The target is Regulator of ribonuclease activity B, and the binder is a nanobody.

Target sequence: MAYEALLEEQREETRLIIEELLEDGSDPDALYTIEHHLSCNNFDSLEKAAVDAFKLGYEVTEPEELELEDGSTVMCVDILSESALKPELIDAQVEQLVNLVGKYNVDYDGWGTYFEDPDAEDEDDGEEIDDEDDDGVRH
Starting design: EVQLVESGGGLVQAGGSLRLSCAASGSIYGFNPMGWYRQAPGKQRVVVASIFGNGRTIYSNSVKGRFTISRDNAKNTVYLQMNSLKPEDTAVYYCWLRLSLSNDYWGQGTQVTVSS

Structure prediction before any mutation:
């Protein structure tokens, strides 16, 4: 895929991801861990890309092999940052990393994040928080 | 919370076809790597096929040309079309999703049995 076409595709994908997060109740001003996925069949190339990302200030995971049944491998690494859910902020990271991997023939495989609505899991027990177990005041 | 739900497994005659599906739901967002592992009885779980956010695919040589992985990013769902099935393909097939190298998620598995 041509370099400019890859960037445009990634910008479109970033907006789809943010839209889904916002529809599910995320706060666009909170900080989310943005996990950029890189892969390559050549370990030395992937390592060079990871070192460059680290020098730019990203957190970099240990590279890991995906080993297939025939013994062949794909090397993977994740490049981590924190960001608000603002398209222009994430676009800047994506552009920076896509430029970086282009120097080494490493693949930029997209990004993801984790979001769990904090209210959904903590609300269920307001009535079953039985203050009578507290030897106190409310009984 | 994150769930991967596989479906589409079953019993099939050699030479037949099956289509596995895996839907990701819950707290995972984005175009994360996804794929399929399989585990035959008494063996290690091994990679069969993976698809990356940019659509790039990898296949083990044992299934290349017979299996096709695909993805519907809008539904966060990955598919494995399995054609020309052989008894050697008999295994539990696990859906896999990688958020980060320390946060891999797995389905509960779906049995595929290919009788001769």

Everything below is computed: a structure prediction model supplies both the poses and the interface scores that rank the binding changes, and nothing has been tested in the lab.

Step 1 is Y29→V/N32→Y/R98→Y. In the starting design, Y29 in CDR1 packs on the target's E20, L21, D24 and F115 and hydrogen-bonds to D24. N32, also in CDR1, hydrogen-bonds to the target's H37, and R98 in CDR3 forms a salt bridge with its E64. The triple variant scores far below the parent sequence, which stays in place. The model finds no trustworthy pose, so new contacts can't be read. A likely factor is that valine cannot replace tyrosine's hydrogen bond, nor tyrosine arginine's charge, but the three mutations can't be separated.

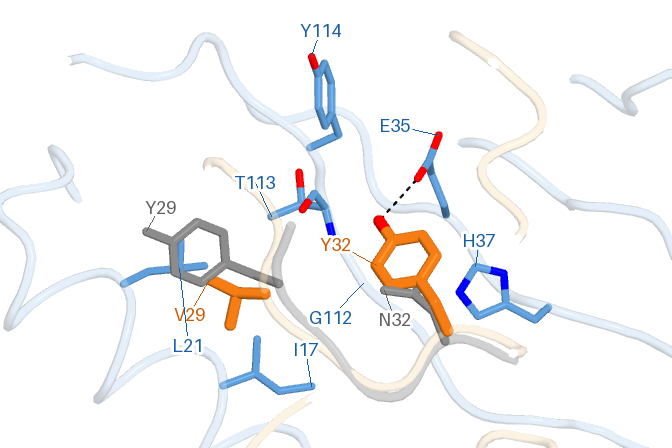
Y29→V/N32→Y near target residues L21, E35, H37 and Y114, with the old side chains in gray, the new ones in orange and the target's in blue. Here and below, any dashes link polar atoms that lie close in one sampled model; the text follows the consensus of the predictions, so the two can differ.

Step 2 is L99→I, alone. L99 sits in CDR3 and packs on the target's E35, T113 and Y114. The variant scores below the parent sequence, and L99 is kept. Again there is no reliable pose. Isoleucine is as greasy as leucine and the same size, so the difference presumably lies in shape, though no contact is there to confirm it.

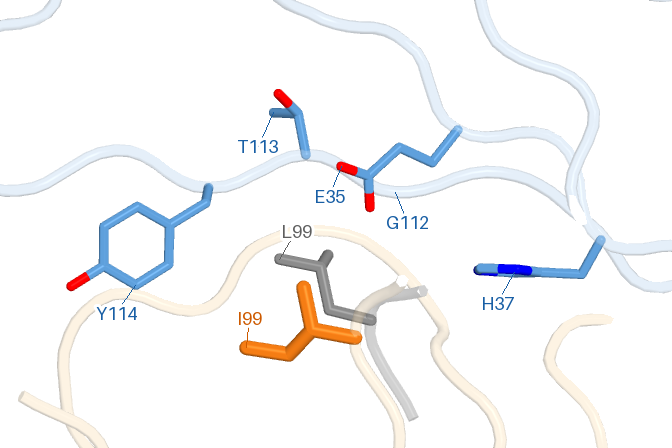
L99→I beside target residues E35, H37, T113 and Y114.

Step 3 is L101→Q/D104→Q, both in CDR3. L101 packs on the target's P63, E64, C76 and V77, while its backbone hydrogen-bonds to D78. D104 has no steady contact. This pair scores far above the parent sequence and becomes the new one. Q101 now packs on the target's T61 and E62, hydrogen-bonds to the backbone of E62, and keeps the backbone bond to D78. Q104 hydrogen-bonds to E64, and the binder's R98 adds a salt bridge to D78. Removing a negative charge near the target's acidic E64 probably helps, but the two mutations arrive together and share the credit.

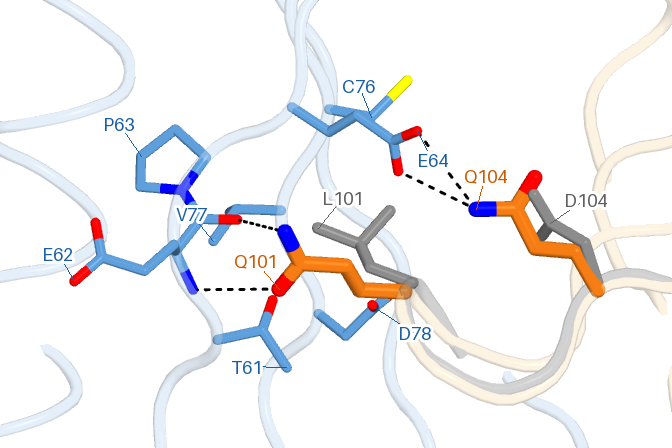
L101→Q/D104→Q near target residues T61, E62, E64 and D78.

Step 4 is R98→Y/S100→N/Q101→H, all in CDR3. R98 bridges the target's E64 and D78, S100 lightly touches E35 and D78, and Q101 has the contacts just described. The variant scores far below the parent sequence and is dropped. No dependable pose emerges. The plainest suspect is the lost positive charge at 98, facing two acidic target residues, though the other two changes may contribute.

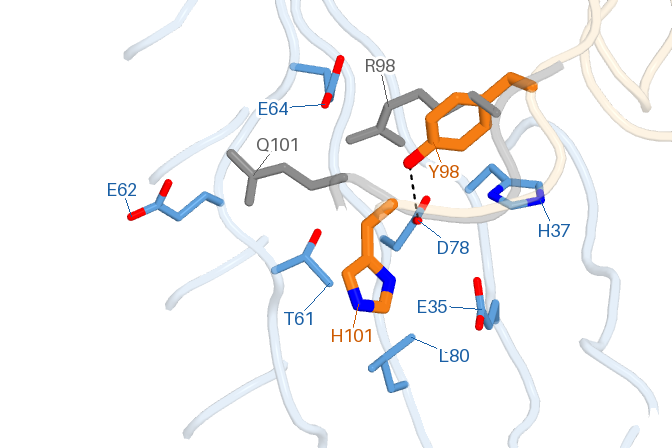
R98→Y/Q101→H near target residues E35, E62, E64 and D78.

Step 5 is F52→Y/L99→N/Q101→Y. F52 in CDR2 packs on the target's D109. L99 now packs on E35, G112 and T113, and Q101 still holds T61, E62 and D78. The result scores far below the parent sequence, so all three revert. The model offers no pose it trusts. Asparagine gives up the greasy side chain at 99, which may matter, but the bundle hides each mutation's share.

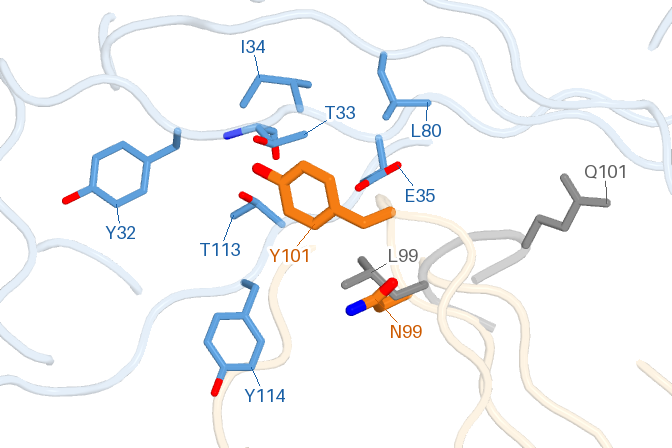
L99→N/Q101→Y near target residues E35, L80, T113 and Y114, with the variant laid onto the earlier design's pose.

Step 6 is S27→N/N32→H/Q101→T. S27 in CDR1 packs on the target's Y114 and E116 and hydrogen-bonds to the backbone of F115. N32 hydrogen-bonds to H37, and Q101 reaches T61, E62 and D78. The trio scores above the parent sequence and replaces it. N27 keeps its bonds to F115 and packs on it. H32 packs on the target's E35, H37, G112 and T113, and hydrogen-bonds to H37 and to the backbone of T113. T101, by contrast, makes only light contact with T61, D78 and L80. The larger, ring-bearing histidine plausibly accounts for the wider contact at 32, but the gain belongs to the set.

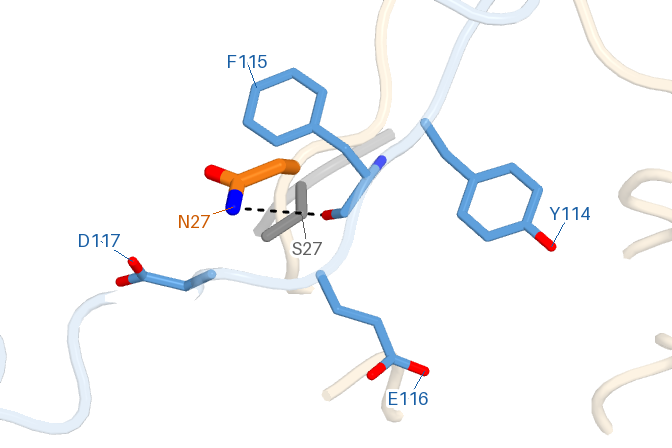
S27→N near target residues Y114, F115, E116 and D117.

Step 7 is F31→W/Y59→I/L99→E. F31 in CDR1 packs on the target's E13 and I17, Y59 in CDR2 grazes L68, and L99 packs on Y114. The variant scores below the parent sequence and isn't kept. W31 hydrogen-bonds to the target's E13 and packs on G110 but no longer on I17, while I59 still only grazes L68. E99 packs on E35 and Y114. Two like charges, E99 and the target's E35, now sit close together, a probable penalty.

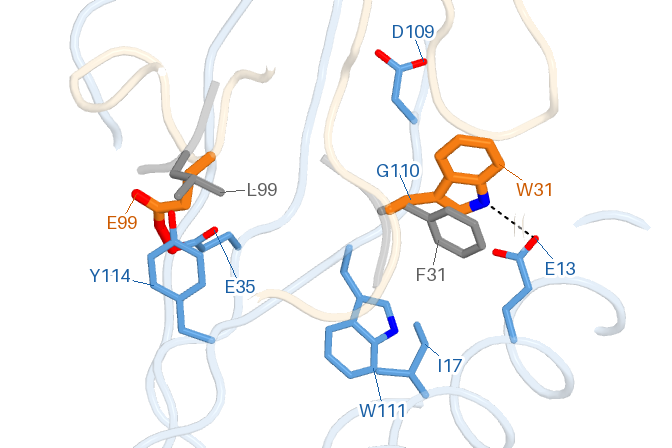
F31→W/L99→E near target residues E13, I17, E35 and Y114.

Step 8 is N27→L/F31→M/N54→K. N27 hydrogen-bonds to the backbone of the target's F115, F31 packs on E13 and I17, and N54 in CDR2 hydrogen-bonds to the backbone of Y108. The variant scores level with the parent sequence, which therefore stands. L27 loses its side-chain bond but packs on F115, E116 and D117. M31 keeps E13 and I17 and adds G110. K54 packs on L6, Y108, D109 and G110 and hydrogen-bonds to Q10. The new contacts may simply offset the lost ones.

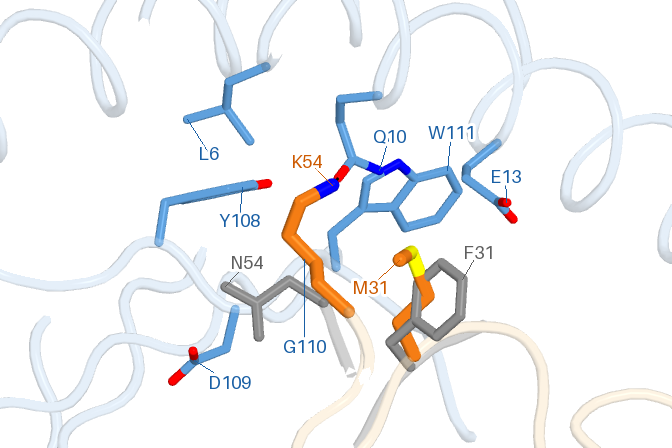
F31→M/N54→K near target residues Q10, E13, Y108 and D109.

Step 9 is H32→T/S50→I/R98→N. H32 has the contacts listed in step 6, and S50 in CDR2 lightly touches the target's L66. R98 hydrogen-bonds to T61, packs on E64, and bridges E64 and D78. The variant scores far below the parent sequence and is set aside, without a usable pose. Asparagine carries no charge to answer E64 and D78, a reasonable partial explanation. The loss of histidine's ring may add to it.

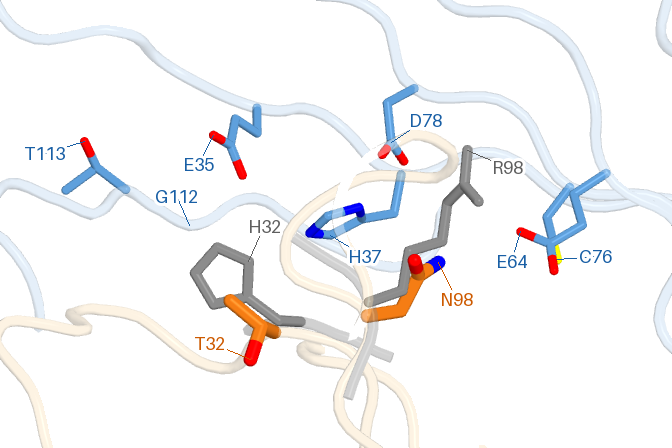
H32→T/R98→N near target residues H37, E64, D78 and T113.

Step 10 is G30→Y, a single mutation in CDR1. G30 has only slight contact with the target's I17, W111 and G112. The variant scores far below the parent sequence, and glycine stays. Y30 finds no steady partner on the target, and the neighboring Y29 loses its packing on L21 and D24 and its hydrogen bond to D24. The bulk of a tyrosine where there was no side chain probably disturbs Y29.

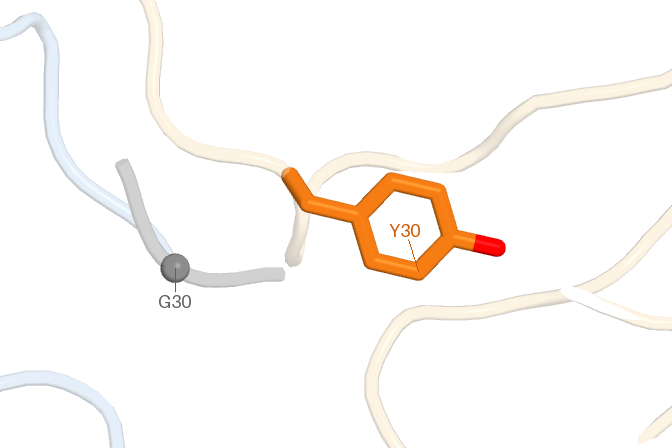
G30→Y with the old binder laid onto the new pose; no target residue is close enough to be drawn.

Step 11 is N27→G/Y29→R/N54→S. N27 holds the target's F115, Y29 packs on E20, L21, D24 and F115 and hydrogen-bonds to D24, and N54 hydrogen-bonds to the backbone of Y108. The variant scores far below the parent sequence, which carries on. R29 gains salt bridges with E20 and D24 but no longer packs on F115. G27 keeps only a backbone bond to F115, and S54 packs on D109 without the bond to Y108. The added charge apparently doesn't repay the lost contacts, with no single mutation identified as the cause.

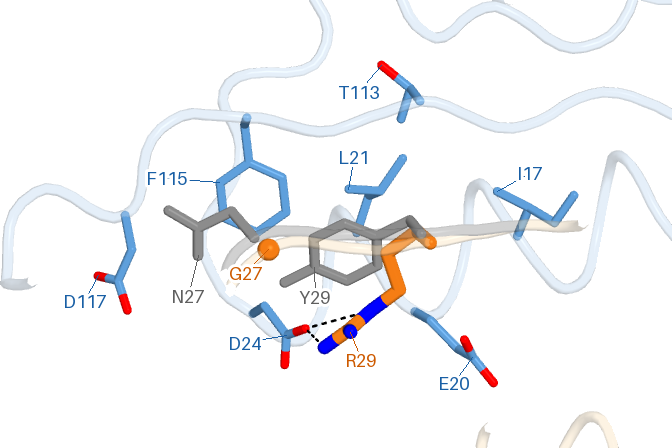
N27→G/Y29→R near target residues E20, L21, D24 and F115.

Step 12 is N27→S/I58→V/T101→P. N27 holds F115, I58 in CDR2 packs on the target's V74, and T101 grazes T61, D78 and L80. The variant scores far below the parent sequence and goes no further. S27 returns to Y114 and E116 while still bonding to F115, V58 packs on L68 and V74, and P101 packs on T61. The contacts at these positions look sound, so they don't explain the size of the drop. Proline's stiff backbone may be involved, as the neighboring S100 loses a backbone hydrogen bond to E35.

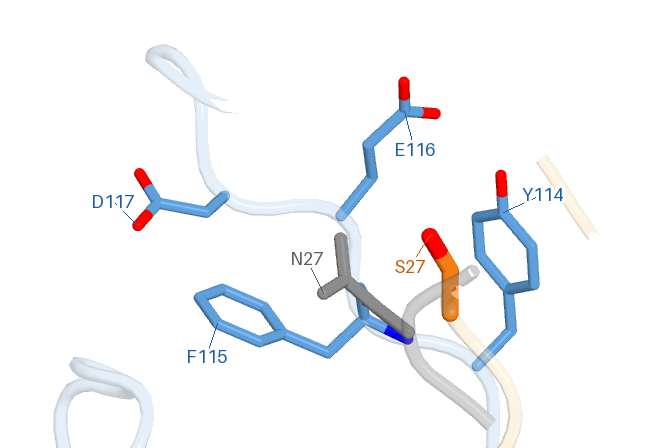
N27→S near target residues Y114, F115, E116 and D117.

Step 13 is L99→I, alone once more, now in a changed background. L99 packs on the target's Y114. This time the variant scores above the parent sequence and takes its place. I99 packs on both E35 and Y114, and T101 gains hydrogen bonds to T61, E62 and D78, although H32 gives up its bonds to H37 and T113. The same swap scored below in step 2, so its value seems to depend on the residues around it, which have changed at 27, 32, 101 and 104.

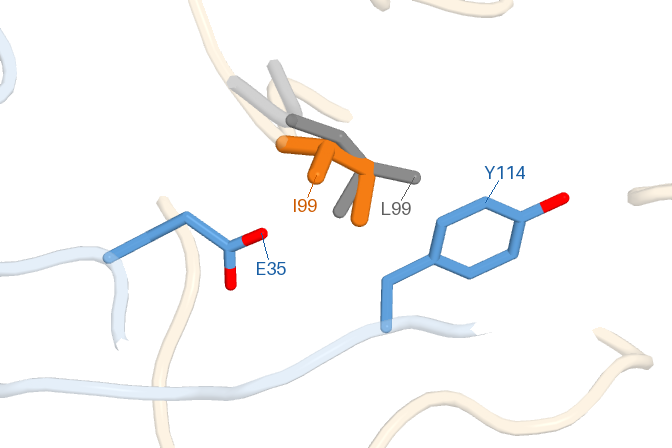
L99→I beside target residues E35 and Y114.

Step 14 is N27→Q/R56→S/I99→R. N27 bonds to and packs on F115. R56 in CDR2 hydrogen-bonds to the target's S39, packs on D107, and forms salt bridges with D107 and D109. I99 packs on E35 and Y114. The variant scores far below the parent sequence, and none of it is kept. Q27 packs on Y114 and F115 but loses its side-chain bond, and S56 only brushes D109. R99 gains a salt bridge with E35. That gain evidently doesn't rescue the design, and the charge lost at 56 is a likely contributor.

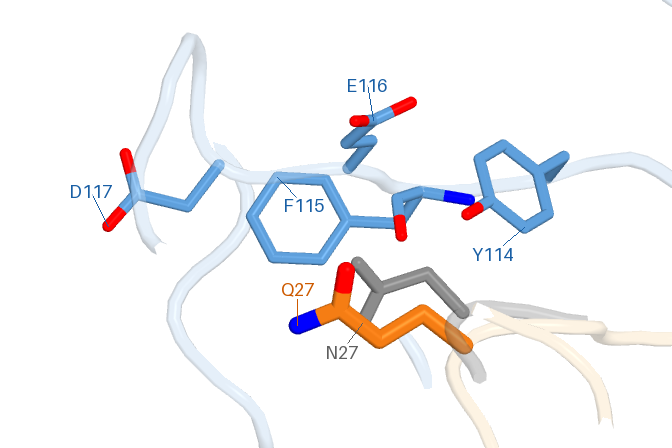
N27→Q near target residues Y114, F115, E116 and D117.

Step 15 is F52→L/R56→K/T101→E. F52 packs on the target's D109, R56 has the contacts given in step 14, and T101 hydrogen-bonds to T61, D78 and the backbone of E62. The trio scores above the parent sequence and becomes the new one. L52 makes light contact with S39, L66, V74 and D109. K56 keeps the bond to S39 and the salt bridge to D107, though not the one to D109. E101 packs on T61 and E62 and keeps a backbone bond to D78. Charge alone would argue against a glutamate here, so the contacts don't clearly explain the gain.

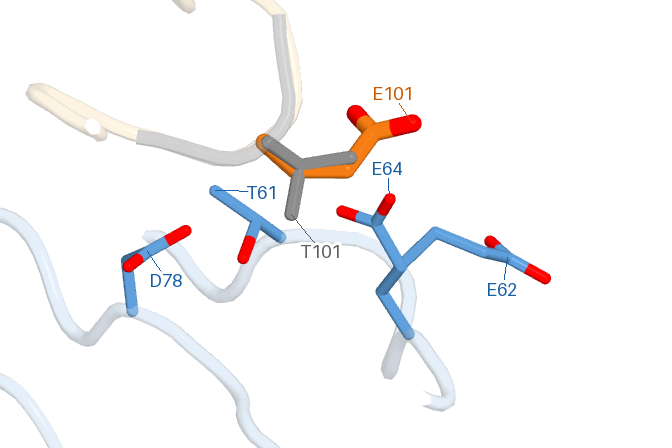
T101→E near target residues T61, E62, E64 and D78.

Step 16 is H32→N/K56→R. H32 packs on the target's H37, G112 and T113, while K56 hydrogen-bonds to S39 and forms a salt bridge with D107. The pair scores far below the parent sequence, so H32 and K56 remain. No convincing pose results. Both incoming residues served in earlier parent sequences, which makes the size of the fall hard to explain.

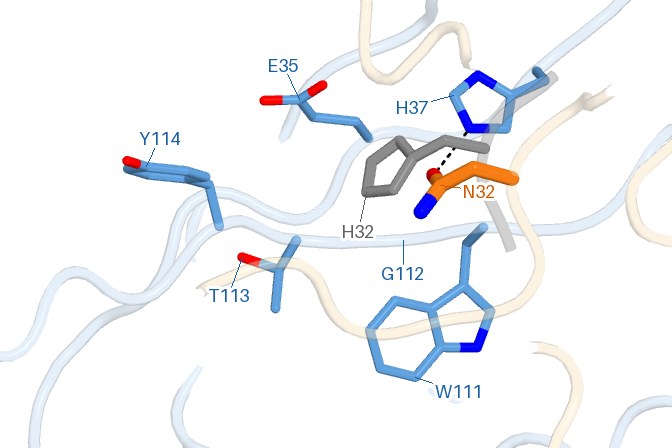
H32→N near target residues E35, H37, G112 and T113.

The best design is therefore the parent sequence from step 15, which scores far above the starting design. It differs by S27→N/N32→H/F52→L/R56→K/L99→I/L101→E/D104→Q.

Final design: EVQLVESGGGLVQAGGSLRLSCAASGNIYGFHPMGWYRQAPGKQRVVVASILGNGKTIYSNSVKGRFTISRDNAKNTVYLQMNSLKPEDTAVYYCWLRISESNQYWGQGTQVTVSS

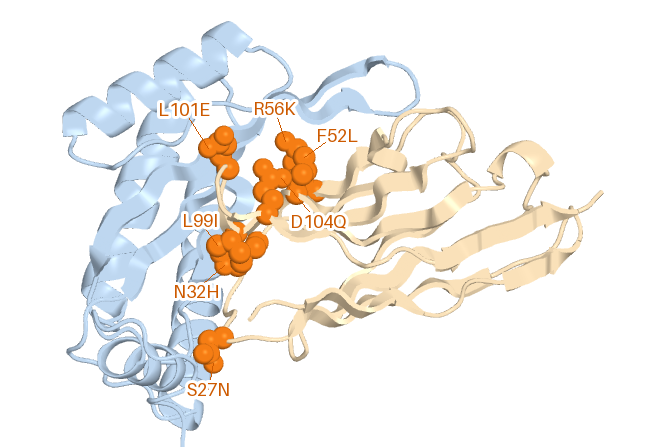
The whole final complex, with the target in pale blue, the binder in pale orange, and the side chains that differ from the start as orange spheres.

Taken together, the predictions favor a binder that answers this target's many acidic residues with well-placed positive charge and keeps compact, greasy or aromatic contacts between them. At 98, arginine faces E64 and D78, and every variant without it scores far below, though always alongside other mutations. At 56, a positive side chain suits S39 and D107. Both lysine and arginine appear in good designs, but step 16 warns against swapping them freely.

In CDR1, Y29 combines aromatic packing with a hydrogen bond to D24, and neither valine nor arginine stands in for it in the bundles tried. Glycine at 30 is the clearest single lesson: a bulky tyrosine there is predicted to do serious harm. Histidine at 32 suits H37, G112 and T113 in the later designs, and asparagine at 27 holds F115. At 31, phenylalanine or methionine seems acceptable, while tryptophan is doubtful.

In CDR3, position 99 wants an aliphatic side chain against E35 and Y114, with isoleucine favored only in the later background. Asparagine, glutamate and arginine all fall short there, in mixed sets. Position 101 accepts glutamine, threonine or glutamate, whereas the sets with histidine, tyrosine or proline do badly. Q104 offers E64 a neutral, polar partner. The things to avoid are losing the charge at 98 or 56, putting a negative charge beside E35, adding bulk at 30, and assuming that a mutation's effect will carry over from one background to another.